Client: The target is a thioesterase domain-containing protein from unclassified Elusimicrobiota: MRRGGVPKSAAIPDKSLFKVRVPIQVRFRDTDAMGHINNAVYLSYLELARVRYFAAVADFKDHRDISFILARVEIDYRSPALLTDDLAVYIRTQSLGGAKFISEYLVLEEKTQRVVVTAETVQVCYDYERSAVTRLSPDLRAKIEALEGRKF

The starting nanobody, numbered sequentially like the target, is: DVQLVESGGGSVQAGGSLRLSCAASGRDFFIAGMAWFRQAPGKEREFVVAIYLILGRTSYADSVKGRFTISVDNAKDTVYLQMNSLKPEDTAVYYCAARAVSYETFSIKYYWGLGTQVTVSS

The two are predicted to dock like this:
């Protein structure tokens, strides 16, 4: 189905939907010549948030390194941010399949609650030794569902 | 890389107490969780307790609930295991483990200490 016209920005999600907050240490090297955080750098903040999200919910029984392939990013730059801003990434699971899942992000400036970025990513669990898609473990899936208060 | 150094092991009579420490050091990581495992001679390594630092949750093996307490000193990057009401079956090498996020590769890595001996005599 083809969408016509200028794409509509996604609605800003309610902060209360998010259980996981990831503080960001903004570095001087993150900023461009205009003093704003470079648009590409936000992708690294989202990646850190994904890894810390799964580090938060996984237990020590599953001691293998967790690997994902990022398949798609949708990102809206709502306002610029500066080196002196106090940024945090709020992350939740929007959709959780067997191997494919969608994460939702809200990046806030914490002093003012200004919305800096909203985003979604699609990622796939991957086994590099087999060069193949793999499934989330049942234990990890259950912990994500418990955290989010939803079955997917 | 993360290095984990355990201390506080030793010998104690049944009913006694010990406090283990695990100090984490290294560069370019964020520690997302810390845990203690133990291994008695001739047995597989078993989970004892974990603390999950992002959400502030703890998890204890049933065999140690009510007797062991995990705590963290954020200022020193150190986790402690207070072991009370020790029993001879608690005798084991106790290993500290960490689950860390590498800032360099954005991956989750698991690190283990070398272990500290706990011996509980009847």
């Amino acid at each position: 189905m083809r969408r016509g016209g200028v794409p509509k920005s996604a609605a800003i999600p309610d902060k209360s939907l998010f259980k996981v907050r990831v503080p960001i240490q903004v570095r001087f090297r993150d900023t461009d010549a205009m003093g704003h955080i470079n648009n590409a750098v936000y992708l690294s903040y989202l990646e850190l948030a994904r890894v810390r999200y799964f580090a938060a919910v996984a237990d020590f029984k599953d001691h293998r390194d967790i690997s994902f392939i990022l398949a798609r990013v949708e990102i809206d730059y709502r306002s610029p941010a500066l080196l002196t801003d106090d940024l945090a990434v709020y992350i939740r699971t929007q959709s959780l399949g067997g191997a494919k899942f969608i994460s939702e992000y809200l990046v806030l400036e914490e002093k003012t609650q200004r919305v800096v970025v909203t985003a979604e990513t699609v990622q796939v669990c991957y086994d590099y030794e087999r060069s193949a898609v793999t499934r989330l473990s049942p234990d990890l899936r259950a912990k994500i569902e418990a955290l989010e208060g939803r079955k997917f | 890389d993360v290095q984990l150094v355990e201390s506080g092991g030793g010998s104690v009579q049944a009913g006694g107490s010990l406090r283990l420490s695990c100090a984490a050091s290294g560069r370019d990581f964020f520690i997302a969780g810390m845990a203690w495992f133990r291994q008695a001679p001739g047995k597989e390594r078993e989970f004892v307790v974990a603390i999950y630092l992002i959400l502030g949750r703890t998890s204890y093996a049933d065999s140690v609930k009510g007797r062991f307490t995990i705590s963290v000193d954020n200022a020193k990057d150190t986790v402690y295991l207070q072991m009370n009401s020790l029993k001879p079956e608690d005798t084991a090498v106790y290993y500290c483990a960490a689950r860390a996020v590498s800032y360099e590769t954005f991956s989750i890595k698991y690190y283990w200490g070398l272990g500290t001996q706990v011996t509980v005599s009847s």

Consultant: All structures and binding effects discussed here are predicted rather than measured.

Client: What does Tyr103 to Asp in the binder's CDR3 do?

Consultant: It is predicted to stabilize the complex and enters the parent sequence. Both side chains rest against target Leu48, but aspartate adds a salt bridge to target Arg52, the likely source of the gain.

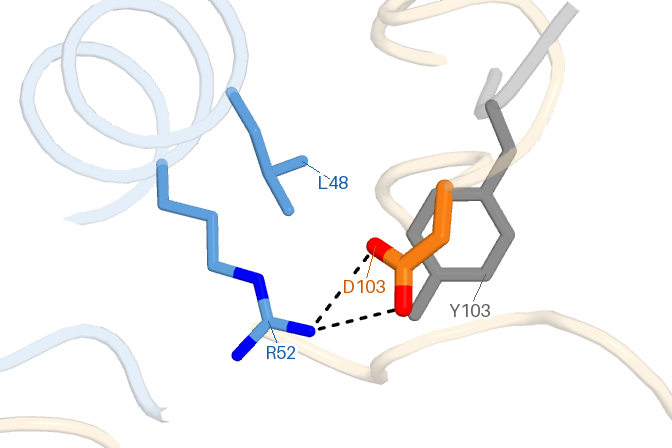
Tyr103 to Asp, with the old side chain gray, the new one orange, and target Leu48 and Arg52 blue. Here and below, any dashes link polar atoms that lie close in one sampled model; some don't hold up in repeat predictions, and the text doesn't count them.

Client: And Leu55 to Phe in CDR2?

Consultant: The computed effect is neutral, so leucine stays. The ring keeps the contact with target Leu147 and also reaches target Val20, but extra hydrophobic contact here apparently adds little.

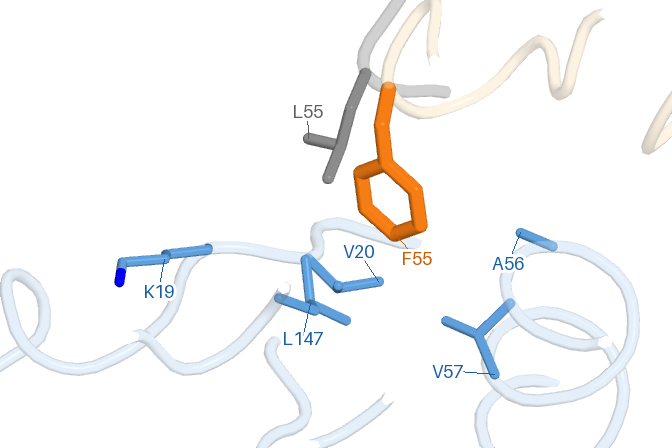
Leu55 to Phe beside target Val20 and Leu147.

Client: What about Met34 to Ala in CDR1 with Arg57 to Lys in CDR2?

Consultant: This candidate underperforms in silico and is dropped. Lysine loses arginine's salt bridge to target Asp59, while either residue at 34 only grazes target Phe60. Alanine might leave a gap in the nanobody's core, but the two effects cannot be separated.

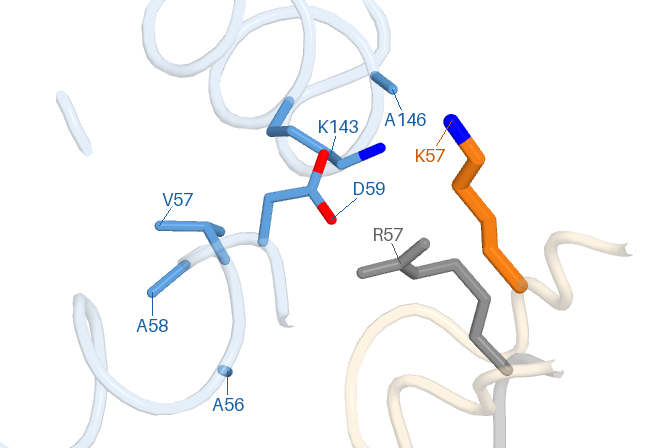
Arg57 to Lys with target Asp59, Lys143 and Ala146.

Client: How does Phe30 to Arg in CDR1 fare?

Consultant: It ties with the parent sequence in silico and is not kept. Both residues lie against target Arg52, and the contacts do not explain why the new pairing of positive charges is tolerated.

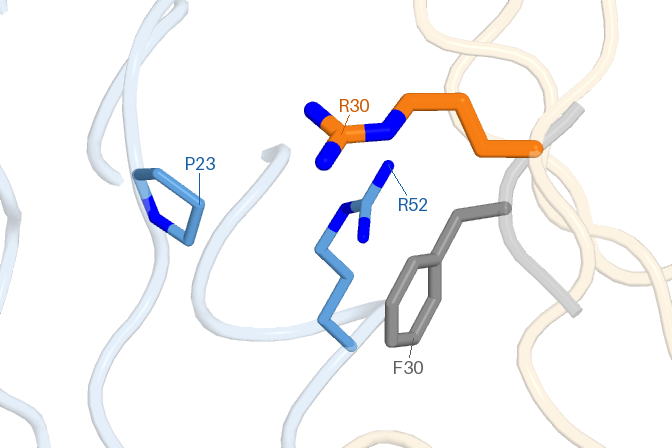
Phe30 to Arg near target Pro23 and Arg52.

Client: What comes of Gly33 to Asp in CDR1 with Ser107 to Tyr in CDR3?

Consultant: The pair is computed to be strongly unfavorable and is discarded. In the parent sequence, Gly33 skims target Phe60 and Ser107 skims target Val51. The candidate cannot be placed reliably, so a cost from putting charge beside that aromatic ring is only a possibility.

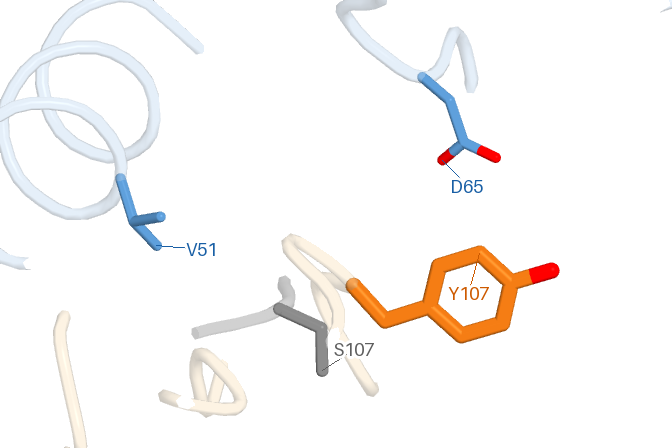
Ser107 to Tyr with target Val51 and Asp65.

Client: And Ala35 to Tyr in CDR1 with Tyr110 to Val in CDR3?

Consultant: They are predicted to destabilize the complex greatly, so neither stays. Both original residues contact target Phe60. Enlarging one and shrinking the other may distort the pocket around it, though there is no dependable bound model to confirm this.

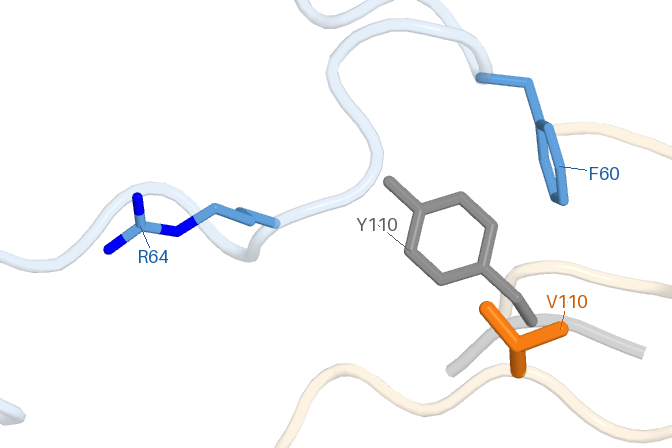
Tyr110 to Val beside target Phe60 and Arg64.

Client: What does Ile108 to Val in CDR3 do?

Consultant: Predicted binding is about the same, and isoleucine remains. It nestles against target Val51, Phe54 and Ala55, whereas the shorter valine only brushes Val51 and Ala55. A new contact between binder Ile54 and target Val20 may compensate.

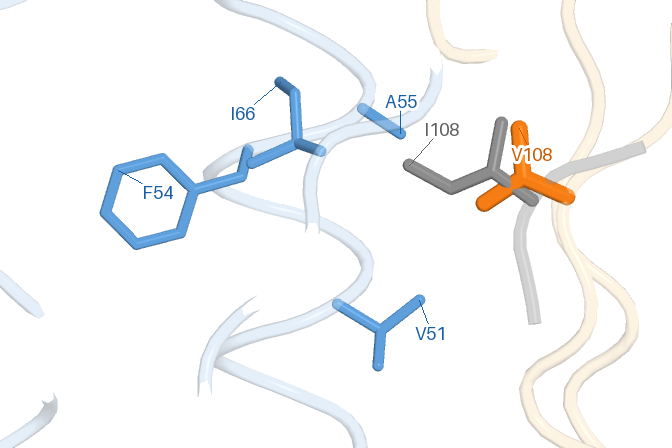
Ile108 to Val among target Val51, Phe54 and Ala55.

Client: How about Arg57 to Ser in CDR2?

Consultant: It is computed to be neutral and is not adopted. Serine has no lasting target contact, giving up both the salt bridge to target Asp59 and the proximity to positively charged target Lys143. The lost attraction and repulsion may cancel, which suggests that the bridge alone does not explain the earlier result with lysine.

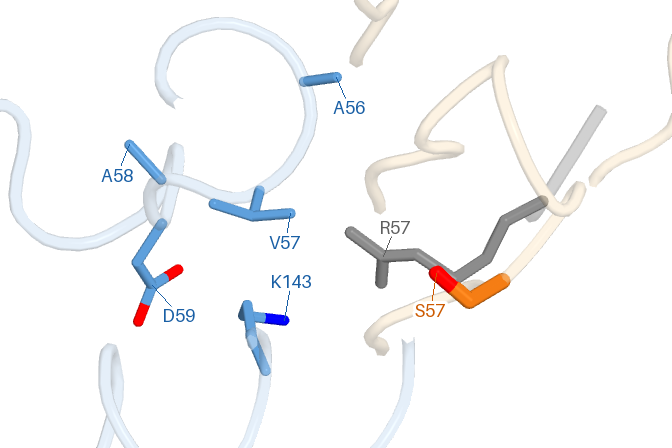
Arg57 to Ser with target Asp59 and Lys143.

Client: What about Tyr52 to Phe in CDR2 with Val101 to Gly in CDR3?

Consultant: Together they underperform in silico, and the parent sequence stands. Phenylalanine still meets target Asp59 and Phe60 but lacks the hydroxyl that hydrogen-bonds to the Phe60 backbone. Glycine gives up valine's contacts with target Val51 and Arg52, and binder Arg99 loses its hydrogen bond to the backbone of target Ala55. Any of these losses could matter.

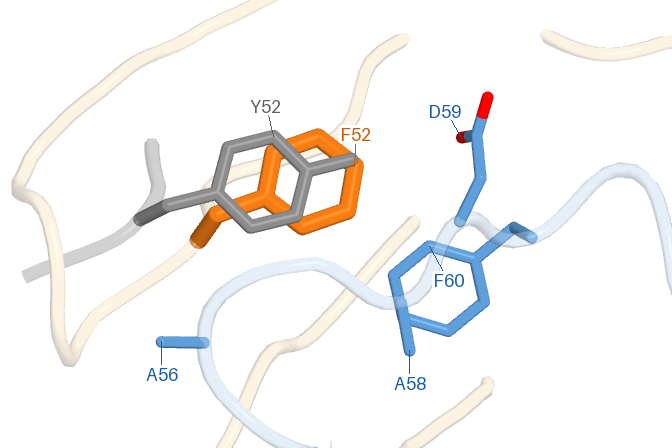
Tyr52 to Phe beside target Asp59 and Phe60.

Client: And Gly33 to Ala in CDR1?

Consultant: This replacement is computed to be favorable and is carried forward. Glycine hardly reaches target Phe60, while the added methyl sits against it, probably filling a small gap. Binder Ala97 gains contact with that ring as binder Ala50 loses it, and binder Ala32 and Ile54 pick up target Ala56 and Val20, respectively.

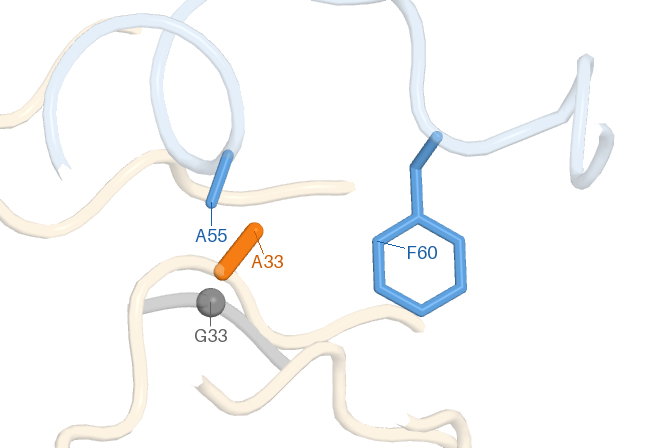
Gly33 to Ala next to target Ala55 and Phe60.

Client: What happens with Ala32 to Tyr and Ala35 to Ser, both in CDR1?

Consultant: The candidate underperforms badly in silico and is rejected. Binder Ala32 normally fits against target Ala55 and Ala56, and binder Ala35 against target Phe60. Tyrosine may crowd the helix and serine may suit the nonpolar pocket poorly, but the new binding geometry is too uncertain to tell.

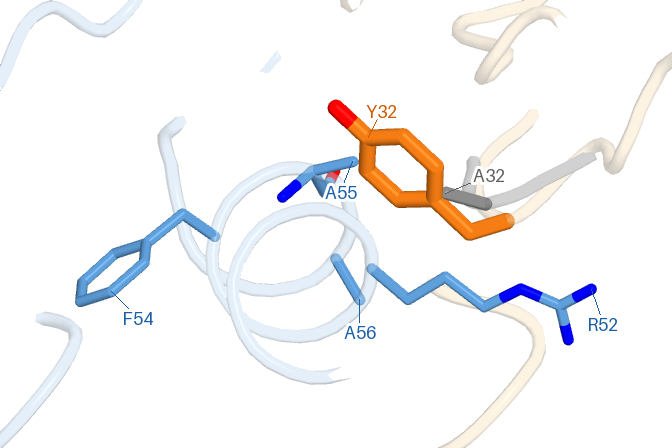
Ala32 to Tyr, overlaid on the parent sequence's pose, with target Ala55 and Ala56.

Client: How do Leu55 to Tyr in CDR2 and Phe106 to Asp in CDR3 fare?

Consultant: They are predicted to destabilize the complex severely and are left out. Binder Leu55 contacts target Lys19 and Leu147, and binder Phe106 covers target Ser44, Glu47 and Leu48. Aspartate might repel Glu47, but no trustworthy arrangement emerges, and tyrosine could also contribute.

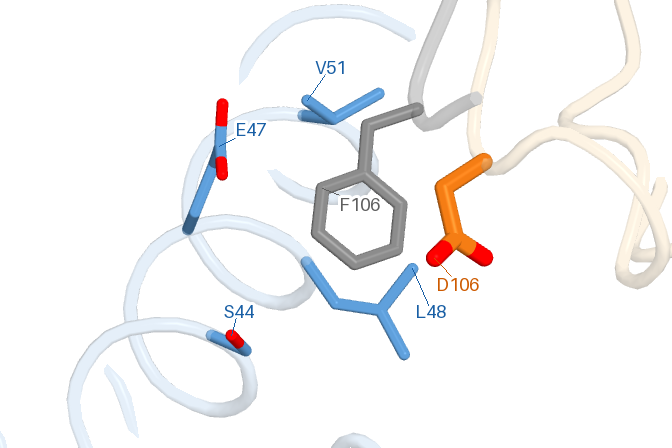
Phe106 to Asp with target Ser44, Glu47 and Leu48.

Client: What about Met34 to Gln in CDR1 with Leu55 to Phe in CDR2?

Consultant: The prediction shows little change, so neither is retained. Glutamine, like methionine, is at the fringe of target Phe60. Phenylalanine adds target Val20 to its neighbors Lys19 and Leu147, and binder Arg57 regains its bridge to target Asp59, without evident benefit.

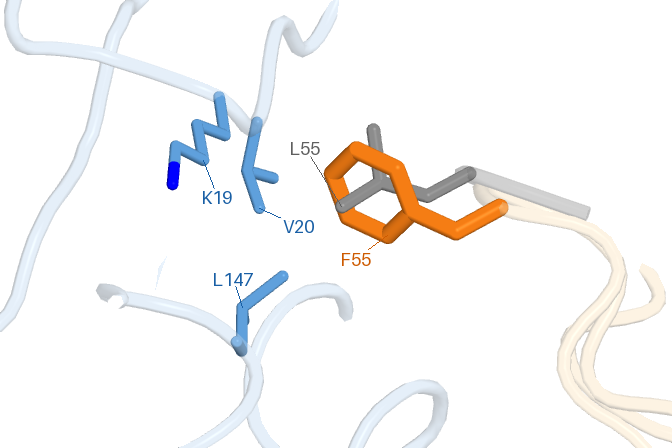
Leu55 to Phe among target Lys19, Val20 and Leu147.

Client: And Ala50 to Tyr with Tyr52 to Ala, both in CDR2?

Consultant: The swap is computed to be unfavorable and is set aside. Removing binder Tyr52 sacrifices close contact with target Ala56 and Phe60, plus hydrogen bonds to target Asp59 and the Phe60 backbone. Tyrosine at 50, like the alanine before it, makes only glancing contact, so it apparently cannot substitute.

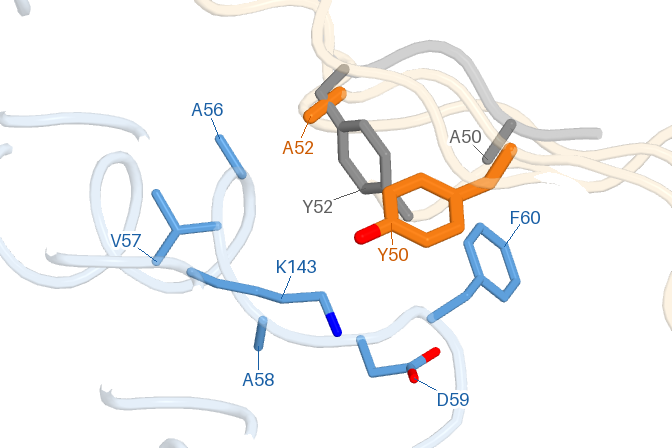
Ala50 to Tyr and Tyr52 to Ala with target Ala56, Asp59 and Phe60.

Client: What comes of Ile54 to Leu in CDR2 with Phe106 to Ser in CDR3?

Consultant: This candidate outperforms the parent sequence in silico and takes its place. Leucine keeps target Val20 and Ala56 and adds target Leu147, all suitably nonpolar. Serine loses target Ser44 but stays against Glu47 and Leu48. Binder Arg57 also bridges to target Asp59, and binder Asp103 recovers target Leu48. Neither replacement can take sole credit.

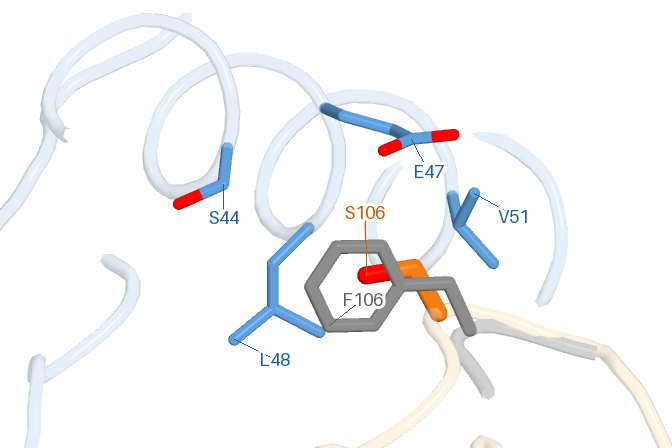
Phe106 to Ser beside target Ser44, Glu47 and Leu48.

Client: How about Phe30 to His in CDR1 with Ser106 to Glu in CDR3?

Consultant: The pair is predicted to destabilize the complex and is dropped. Histidine stays against target Arg52 and adds a hydrogen bond to it, but glutamate brings negative charge close to target Glu47, and binder Ala32 loses target Ala56. Repulsion would fit the earlier aspartate result at 106, though neither acid appears alone.

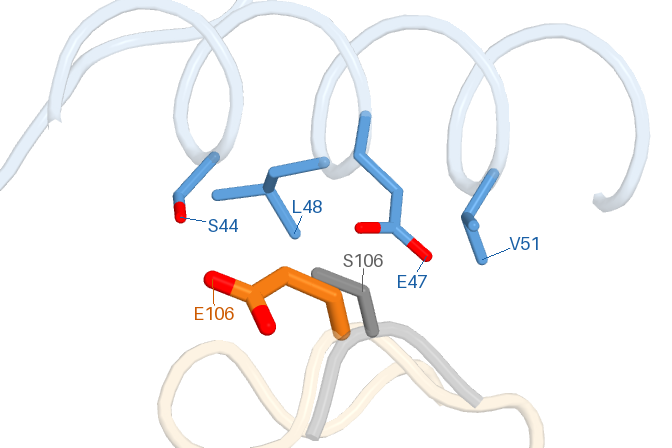
Ser106 to Glu near target Glu47 and Leu48.

Client: What does Tyr110 to Met in CDR3 do?

Consultant: It underperforms in silico, so tyrosine stays. Both residues contact target Phe60, which trades binder Ala97 for binder Ala50 as a neighbor. A flat ring may enclose Phe60 better than a flexible chain, but the contacts do not settle this.

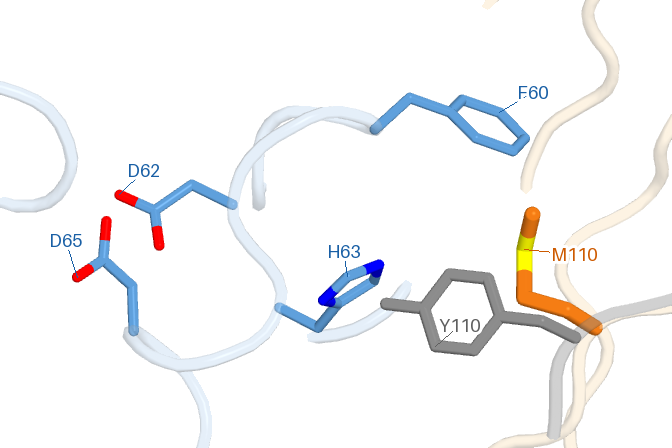
Tyr110 to Met with target Phe60 and His63.

Client: And Phe30 to Trp in CDR1 with Leu55 to Asp in CDR2?

Consultant: The combination is computed to be favorable, and both are kept. Tryptophan retains the contact with target Arg52, perhaps offering its positive charge a broader aromatic face. Aspartate leaves target Leu147 and finds no stable partner. Binder Ala32 loses target Ala56, and binder Arg57 its bridge to target Asp59, so the contacts do not explain the gain or assign it to either replacement.

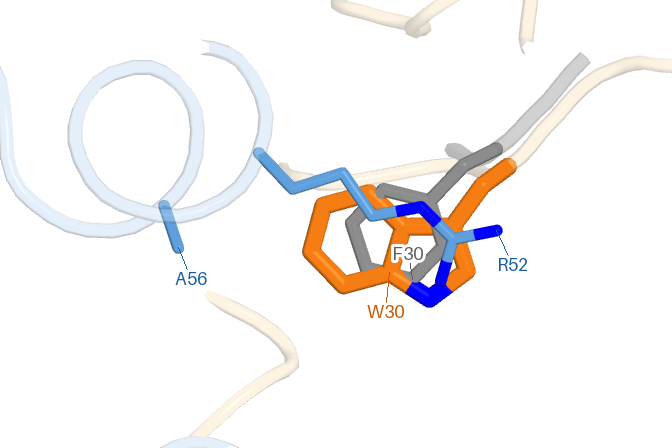
Phe30 to Trp beside target Arg52 and Ala56.

Client: Which design is best overall?

Consultant: That candidate, which far outperforms the starting nanobody in silico and has a confidently modelled interface. It carries Trp30, Ala33, Leu54, Asp55, Asp103 and Ser106: DVQLVESGGGSVQAGGSLRLSCAASGRDFWIAAMAWFRQAPGKEREFVVAIYLLDGRTSYADSVKGRFTISVDNAKDTVYLQMNSLKPEDTAVYYCAARAVSDETSSIKYYWGLGTQVTVSS

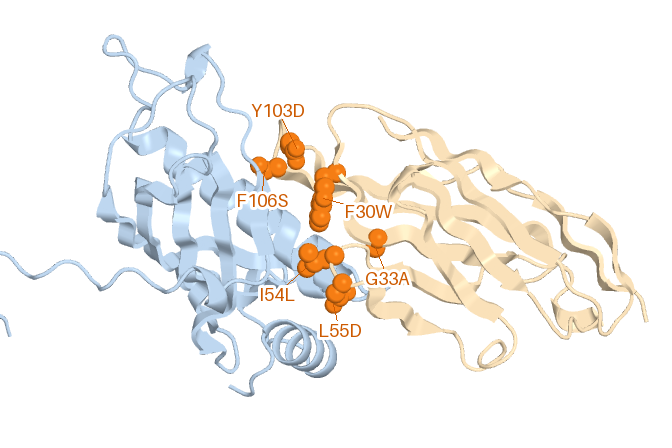
The final complex, with the target pale blue, the binder pale orange and side chains that differ from the start as orange spheres.

Client: What does this target want from a binder?

Consultant: The predictions favor a snug pocket for target Phe60, built from the binder's small Ala33, Ala35 and Ala97 and aromatic Phe37, Tyr52 and Tyr110, with Tyr52 and Arg99 hydrogen-bonding to the target backbone. They also favor an acid at binder position 103 facing target Arg52. Ala33 and Asp103 are the only gains isolated by single replacements.

Along the target helix, the best model uses aromatic Trp30 and nonpolar Val101 and Ile108 from the binder, while binder Leu54 reaches target Leu147. Position 55 need not be hydrophobic, and position 57 need not form a salt bridge. The predictions disfavor methionine at 110. More tentatively, since the evidence comes from pairs, they argue against bulk at 32 or 35, an acid at 33 or 106, and removing binder Tyr52 or Val101.